# Side-chain recognition between a minibinder and ubiquitin

The target is ubiquitin: MYITVTVDMNRYSGKRFDLRLSDQYTAKKVIDLVWGIEKLEVPRRDGSWIRVQNKETHVYGSQILAERGVTNGDRLEIL

The starting minibinder is: HPVTDKEVFKLVFDVPDLIEKLSPDNQKKIRKKKREFEAILEAKKYDEAYEFAKKMIAELKALLAAQ

This is the structural model for those sequences.
Amino acid sequence: MYITVTVDMNRYSGKRFDLRLSDQYTAKKVIDLVWGIEKLEVPRRDGSWIRVQNKETHVYGSQILAERGVTNGDRLEIL
Amino acid sequence: HPVTDKEVFKLVFDVPDLIEKLSPDNQKKIRKKKREFEAILEAKKYDEAYEFAKKMIAELKALLAAQ
């Protein structure tokens, strides 16, 4: 199912934007998509960690967004 | 009660903010421990992950106090 989330790049470009994603994506896939969208040239940090700011949790690596409870309106901080 | 993954993630929720306050060298030390923590999480050993995270957080706070 496709969802809309807010992506917070405060640790990198400083941008914040909404993104439509499949909730079947992994944390790693989301980060790869964001790097491509932002055309970032810096290396990704290890572990593919995302903080779900509004839910006091993380999703990382190969974990699937939907299985970790990520849905519409969640705020994802790329770490 | 066995530790759940939710309890582990709640315990470490603010860790990224604390890491950002460390010097670059101390960030390196903690990120190495974070990789060990991730391996325990990938193995779904949540009781062990929780205990490791408590030690990692204690070390992080000690580094903050010393710098």

All structures and changes in binding described here come from computation, not measurement.

## The surface around target Trp49 and Arg51

The first mutant, Glu20Arg/Glu38Lys/Leu41Phe, has a detrimental effect on predicted affinity. In the starting binder, Glu20 forms salt bridges with target Arg11 and Arg45, Glu38 hydrogen-bonds to target Trp49, and Leu41 rests against target Trp49 and Tyr60. The mutant cannot be placed reliably. Repulsion between the new arginine and the target's pair is one plausible cause.

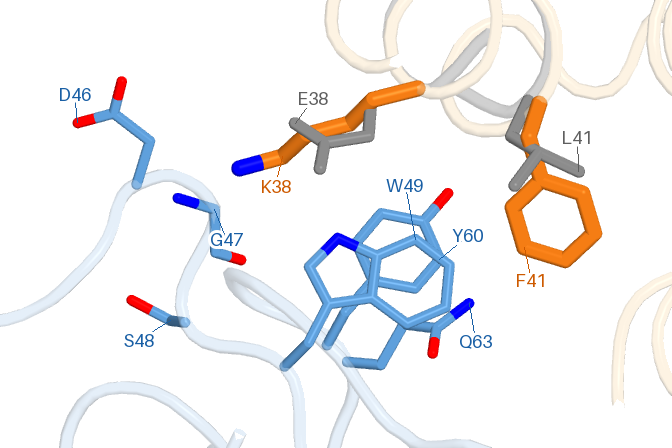
Glu38Lys/Leu41Phe overlaid on the earlier pose near target Trp49 and Tyr60, with old side chains gray, new ones orange and target residues blue. Throughout, dashed lines are the polar contacts of just the one model drawn; the text goes by what most predictions agree on, which may be fewer bonds.

The Asp5Leu/Glu38Asp/Leu41Ala substitutions are predicted to reduce affinity. No dependable complex emerges, but leucine cannot keep binder Asp5's salt bridge to target Arg68, and the shorter side chains at 38 and 41 probably cover less of target Trp49.

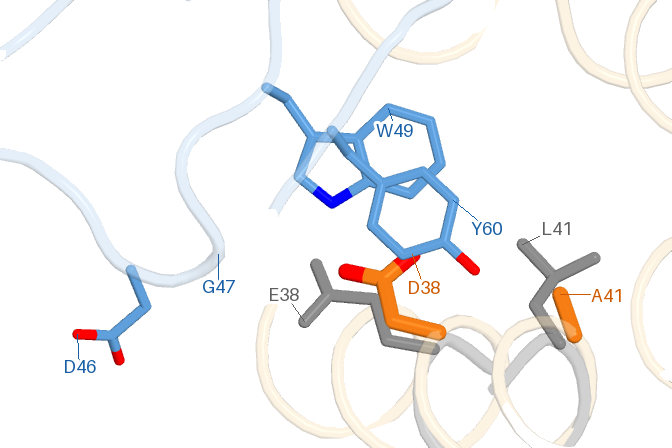
Glu38Asp/Leu41Ala overlaid on the earlier pose near target Trp49 and Tyr60.

The binding prediction for Phe13Lys/Pro16Phe/Glu38Ile is a loss. Binder Phe13 originally lies against target Arg51, Gln53, Glu56 and Thr57, and binder Pro16 against target Leu79. The mutant's placement is uncertain, and a positive charge beside target Arg51, added bulk beside Leu79 and the loss of Trp49's hydrogen-bond partner could all contribute.

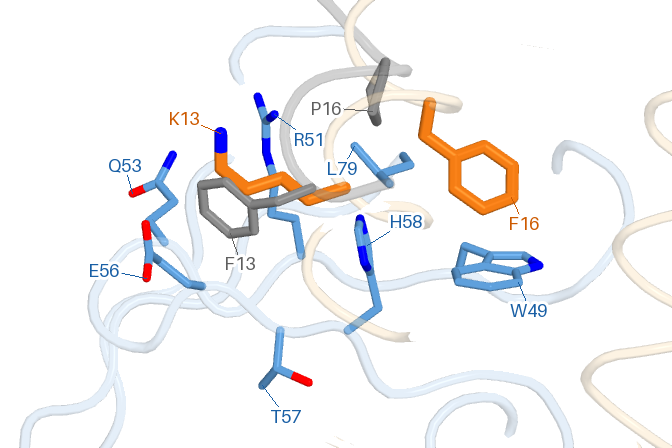
Phe13Lys/Pro16Phe overlaid on the earlier pose near target Arg51, His58 and Leu79.

There is reason to expect that Lys10Ala/Phe13Val/Glu42Met makes binding neither stronger nor weaker. The binder shifts: Val13 gives up the ring's contacts and makes a backbone hydrogen bond to target Arg11, Met42 settles against target Tyr60, and Ala10 loses a marginal contact with target Glu56. Binder Asp17 trades target Arg51 for Arg45, while binder Glu20 loses its salt bridges. Gains and losses apparently cancel, and the starting design remains the incumbent, or best so far.

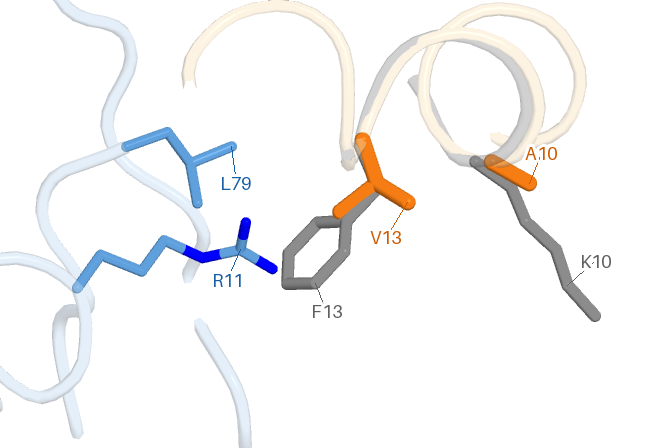
Phe13Val/Lys10Ala with target Arg11 and Leu79, the old binder overlaid on the new pose.

With Glu20Ile/Lys34Asp/Arg35Ala, computed affinity worsens. The substitutions remove binder Glu20's salt bridges to target Arg11 and Arg45, binder Arg35's bridge to target Asp46, and the lysine lying against target Trp49. Poorer charge complementarity is a reasonable inference, though there is no trustworthy structure to confirm it.

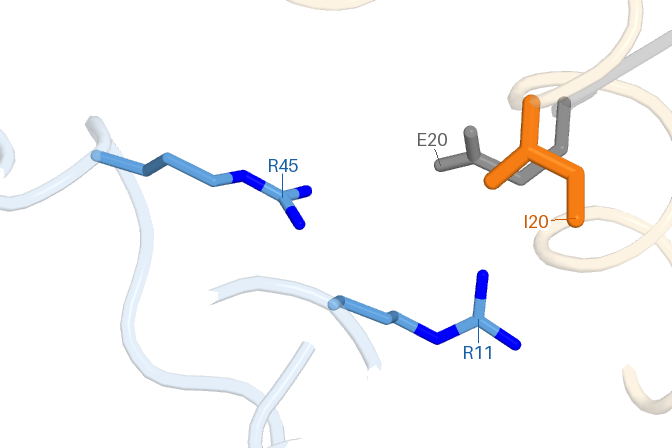
Glu20Ile beside target Arg11 and Arg45.

For the Pro16Ala mutant, we would expect binding to be stronger than the incumbent's. Alanine keeps the contact with target Leu79 and restores a backbone amide hydrogen within the first helix, which may let that helix seat better. Binder Phe13 gains target Leu79 while losing Glu56, Thr57 and its backbone hydrogen bond to Arg51. Binder Val15 reaches target Trp49, and binder Asp5 hydrogen-bonds to target His58. Ala16 is carried forward.

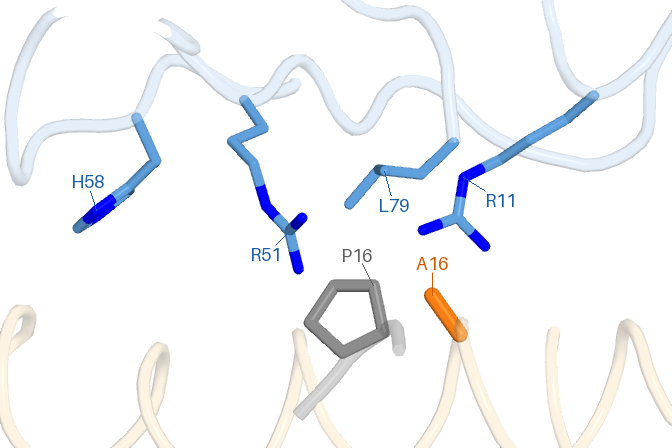
Pro16Ala near target Arg11, Arg51, His58 and Leu79.

## The edges at target Asp46 and Arg68

The predicted effect of Glu38Pro on affinity is detrimental. In the incumbent, Glu38 touches target Gly47 and Trp49 and hydrogen-bonds to the backbone of target Ser48, whereas proline meets only target Asp46 and Gly47. Binder Val15 also leaves target Trp49, and binder Arg31 and Lys34 lose contacts with target Asp46, perhaps because proline disturbs the second helix.

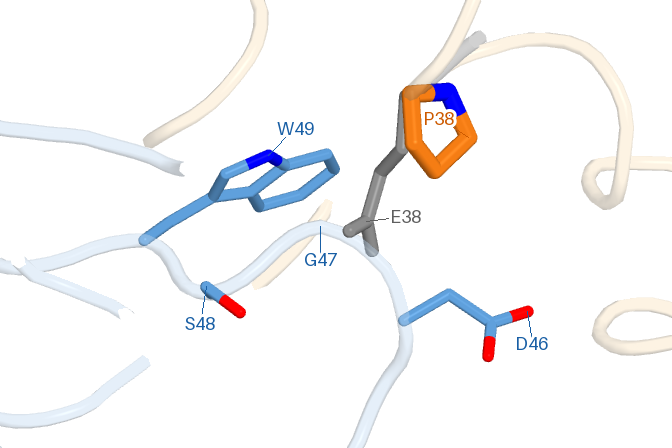
Glu38Pro beside target Asp46, Gly47, Ser48 and Trp49.

The Asp5Glu/Lys6Ser/Glu38Pro substitutions enhance modelled affinity. The longer binder Glu5 keeps its links to target Arg68 and His58, adds a hydrogen bond to target Gln63, and lies against target His58 and Tyr60. Binder Ser6 only grazes target His58. Since Glu38Pro alone is unfavorable, the other two substitutions together appear to outweigh it, with the contacts pointing toward Glu5. All three enter the incumbent.

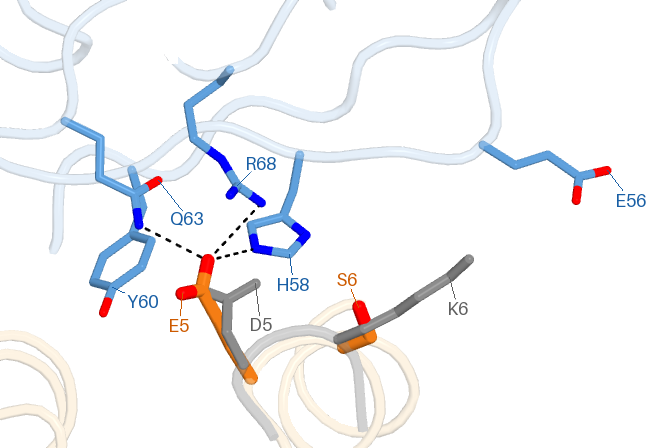
Asp5Glu/Lys6Ser near target His58, Tyr60, Gln63 and Arg68.

## The aromatic face of target Trp49, His58 and Tyr60

The binding prediction for Phe13Trp is a large loss. Binder Phe13 fits among target Arg51, His58 and Leu79. The mutant has no reliable placement, which suggests that the larger indole does not fit this space.

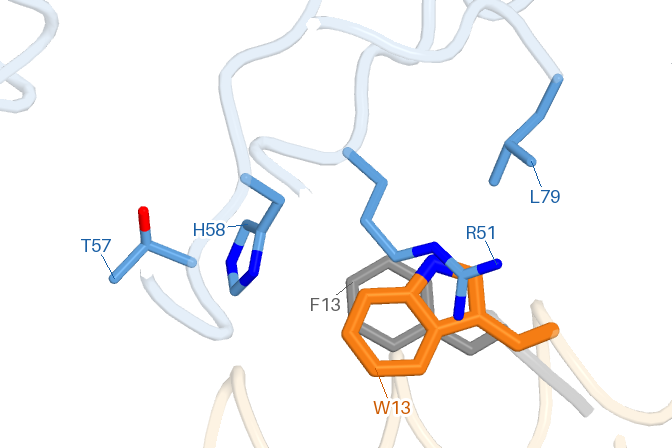
Phe13Trp among target Arg51, Thr57, His58 and Leu79.

There is reason to expect that Lys10Arg makes binding weaker. Neither side chain holds a lasting contact with the target, and the only other change is that binder Arg31 no longer sits near the like charge of target Arg45. The contacts do not explain this result.

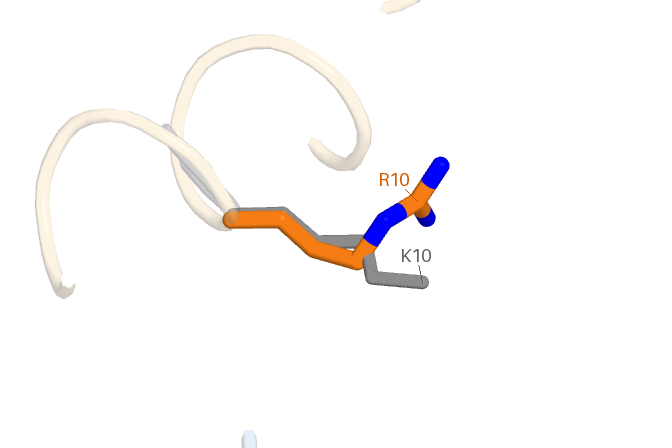
Lys10Arg, with no target residue near enough to be drawn.

With Tyr46His, predicted affinity worsens sharply. Binder Tyr46, on the third helix, hydrogen-bonds to target Tyr60. The mutant yields no credible complex; the shorter histidine may miss that partner or support the binder's own fold less well.

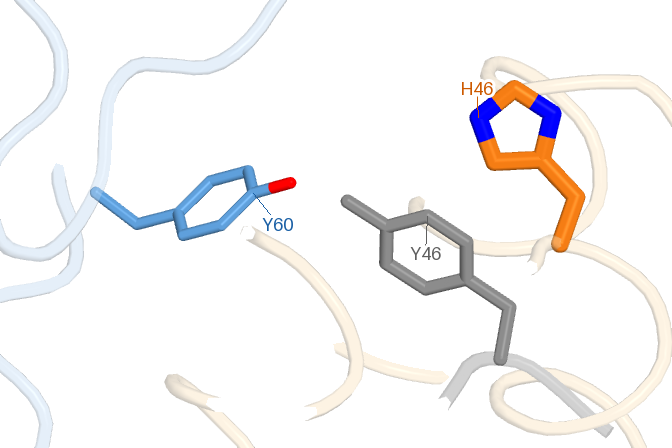
Tyr46His beside target Tyr60.

For Glu5Met/Val12Leu/Glu42Asp, we would expect binding far weaker than the incumbent's. Methionine cannot reproduce binder Glu5's polar network, leucine adds bulk where binder Val12 meets target Trp49, and aspartate may fall short of binder Glu42's hydrogen bonds to target Ser62. The bound geometry is uncertain, and these effects cannot be separated.

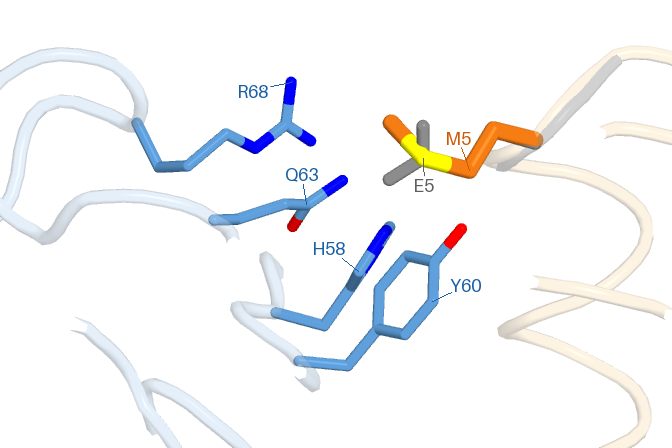
Glu5Met overlaid on the earlier pose near target His58, Tyr60, Gln63 and Arg68.

The computed effect of Val12Arg on affinity is strongly detrimental. Binder Val12 offers target Trp49 a compact nonpolar surface. A long, charged side chain is probably hard to bury there, and no convincing binding mode is found.

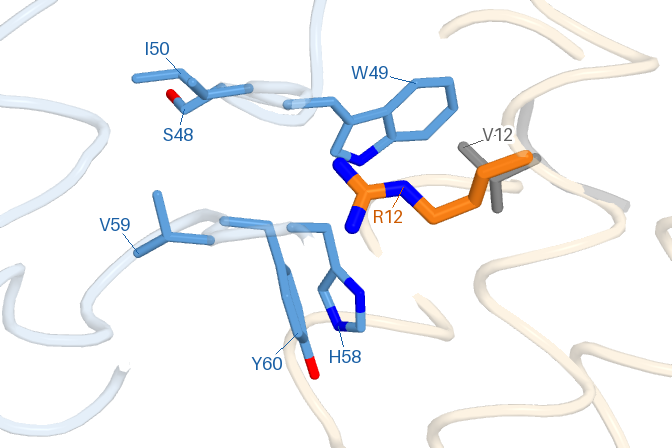
Val12Arg overlaid on the earlier pose near target Trp49, His58 and Tyr60.

The Phe9Leu/Arg35Lys/Tyr46Trp substitutions greatly reduce predicted affinity. Binder Phe9 nestles among target Trp49, His58 and Tyr60, whereas binder Arg35 only brushes target Asp46. The mutant cannot be positioned with confidence. Losing the ring at 9 or the hydroxyl at 46 seems likelier to matter than the conservative change at 35.

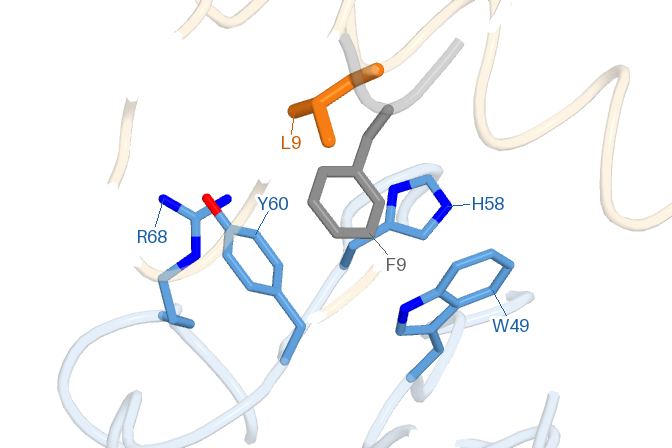
Phe9Leu among target Trp49, His58, Tyr60 and Arg68.

The binding prediction for Phe9Val/Ser23Ala/Lys34Phe is a large loss. Binder Val9 still touches target His58 but no longer reaches Trp49 or Tyr60, and binder positions 23 and 34 make no persistent contact before or after. Binder Ala16 also parts from target Leu79. A new hydrogen bond from binder Glu5 to target Tyr60 apparently does not compensate.

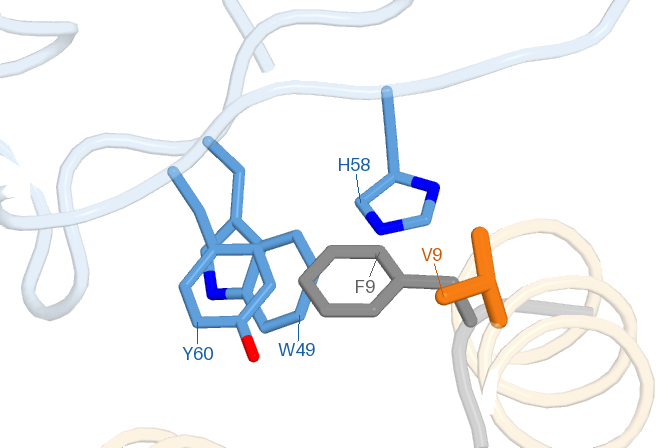
Phe9Val among target Trp49, His58 and Tyr60.

There is reason to expect that Glu5Tyr makes binding much weaker. Tyrosine can hydrogen-bond, but it lacks the charge that pairs with target Arg68 and may crowd target His58 and Tyr60. Either could explain why the model finds no settled arrangement.

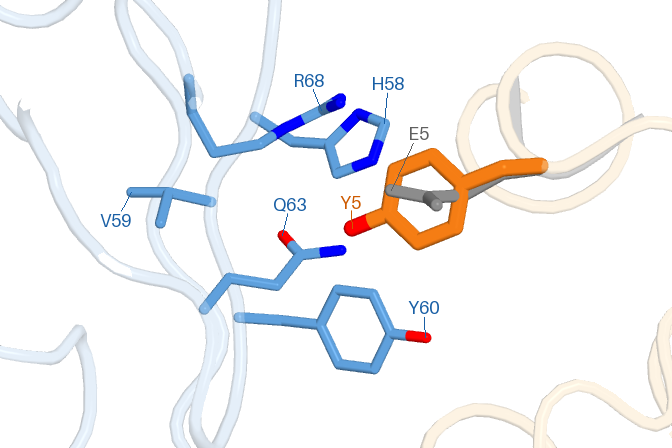
Glu5Tyr overlaid on the earlier pose near target His58, Tyr60, Gln63 and Arg68.

With Phe9Val alone, computed affinity worsens greatly. This time no reliable complex is obtained. The substitution thus suffices for a large predicted loss without the changes at 23 and 34, presumably because valine cannot span the target's aromatic face.

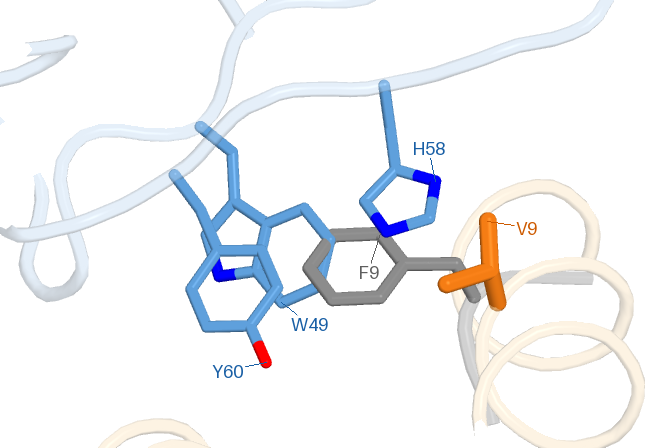
Phe9Val beside target Trp49, His58 and Tyr60.

## The site between target Arg51, His58 and Leu79

For Phe13Tyr/Lys34Ile/Pro38Thr, we would expect binding stronger than the incumbent's. Binder Tyr13 keeps the ring's contacts with target Arg51, His58 and Leu79 and adds a hydrogen bond to His58. Binder Ile34 reaches target Asp46 and Trp49, where lysine had no lasting hold, and binder Thr38 hydrogen-bonds to target Trp49. Binder Val15 regains that indole, while binder Glu5 exchanges hydrogen bonds to target His58 and Gln63 for one to Tyr60. Any of the substitutions could contribute, and all are carried forward.

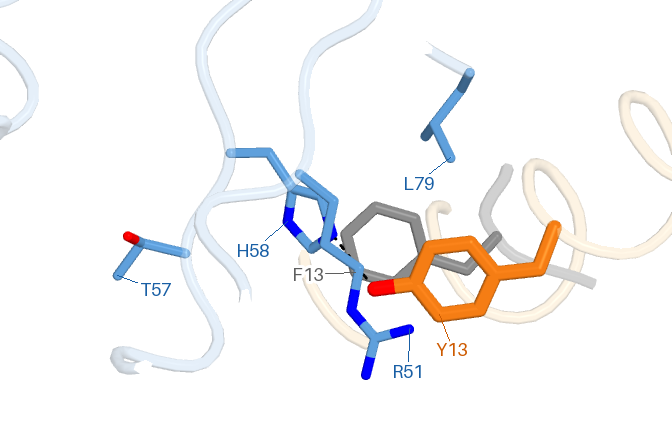
Phe13Tyr among target Arg51, Thr57, His58 and Leu79.

The predicted effect of Phe9Tyr/Tyr13Phe/Asn26Asp on affinity is strongly detrimental. Binder Tyr9 abandons target Tyr60 and Leu79 for Arg51, Glu56 and Thr57, hydrogen-bonding to the arginine. Binder Phe13 retains only target Arg51, and position 26 stays clear of the target. Since phenylalanine at 13 serves in earlier incumbents, the new hydroxyl at 9 is the likelier cause, though it is not tested alone.

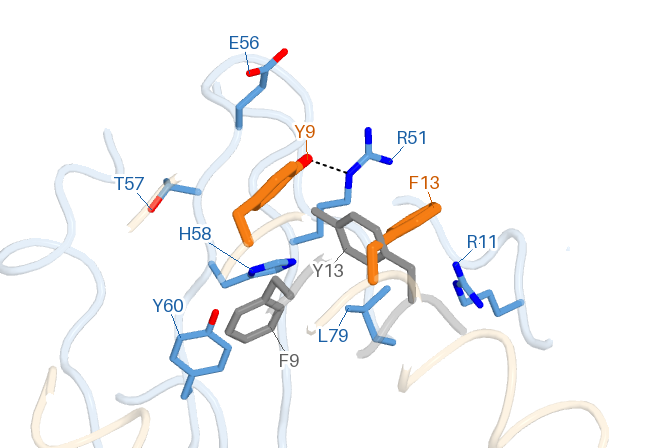
Phe9Tyr/Tyr13Phe near target Arg51, Glu56, His58, Tyr60 and Leu79.

## The interface as a whole

The best design carries Asp5Glu/Lys6Ser/Phe13Tyr/Pro16Ala/Lys34Ile/Glu38Thr. It is predicted to bind far better than the starting design, through a confidently modelled interface.

Its sequence is: HPVTESEVFKLVYDVADLIEKLSPDNQKKIRKKIREFTAILEAKKYDEAYEFAKKMIAELKALLAAQ

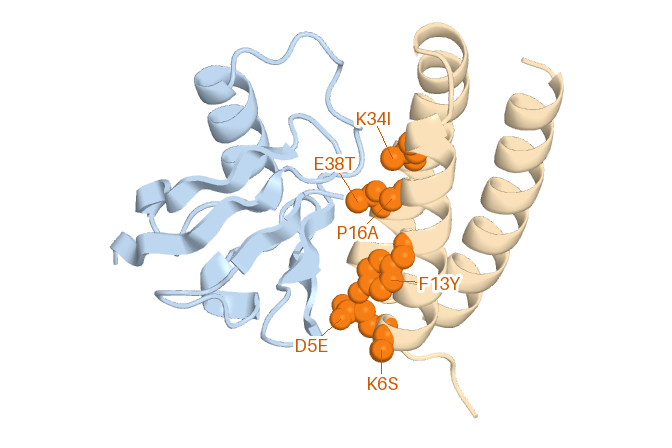
The final complex, with the target pale blue, the binder pale orange and side chains that differ from the start as orange spheres.

The predictions favor a binder that covers target Trp49, His58, Tyr60 and Leu79 with closely sized side chains. On the binder's first helix, this means phenylalanine at 9, valines at 12 and 15, tyrosine or phenylalanine at 13, and alanine rather than proline at 16. From the second helix, Ile34, Phe37 and the hydrogen-bonding Thr38 surround target Trp49, and Leu41 covers target Tyr60. Tyrosine is favored at binder position 46.

At the rim, the predictions favor complementary polar groups: binder Glu5 for target Arg68, binder Asp17 and Glu20 for target Arg11, binder Arg35 for target Asp46, and binder Glu42 for target Ser62. The substitutions most clearly to avoid, each a large predicted loss on its own, are valine at 9, arginine at 12, tryptophan at 13, tyrosine at 5 and histidine at 46.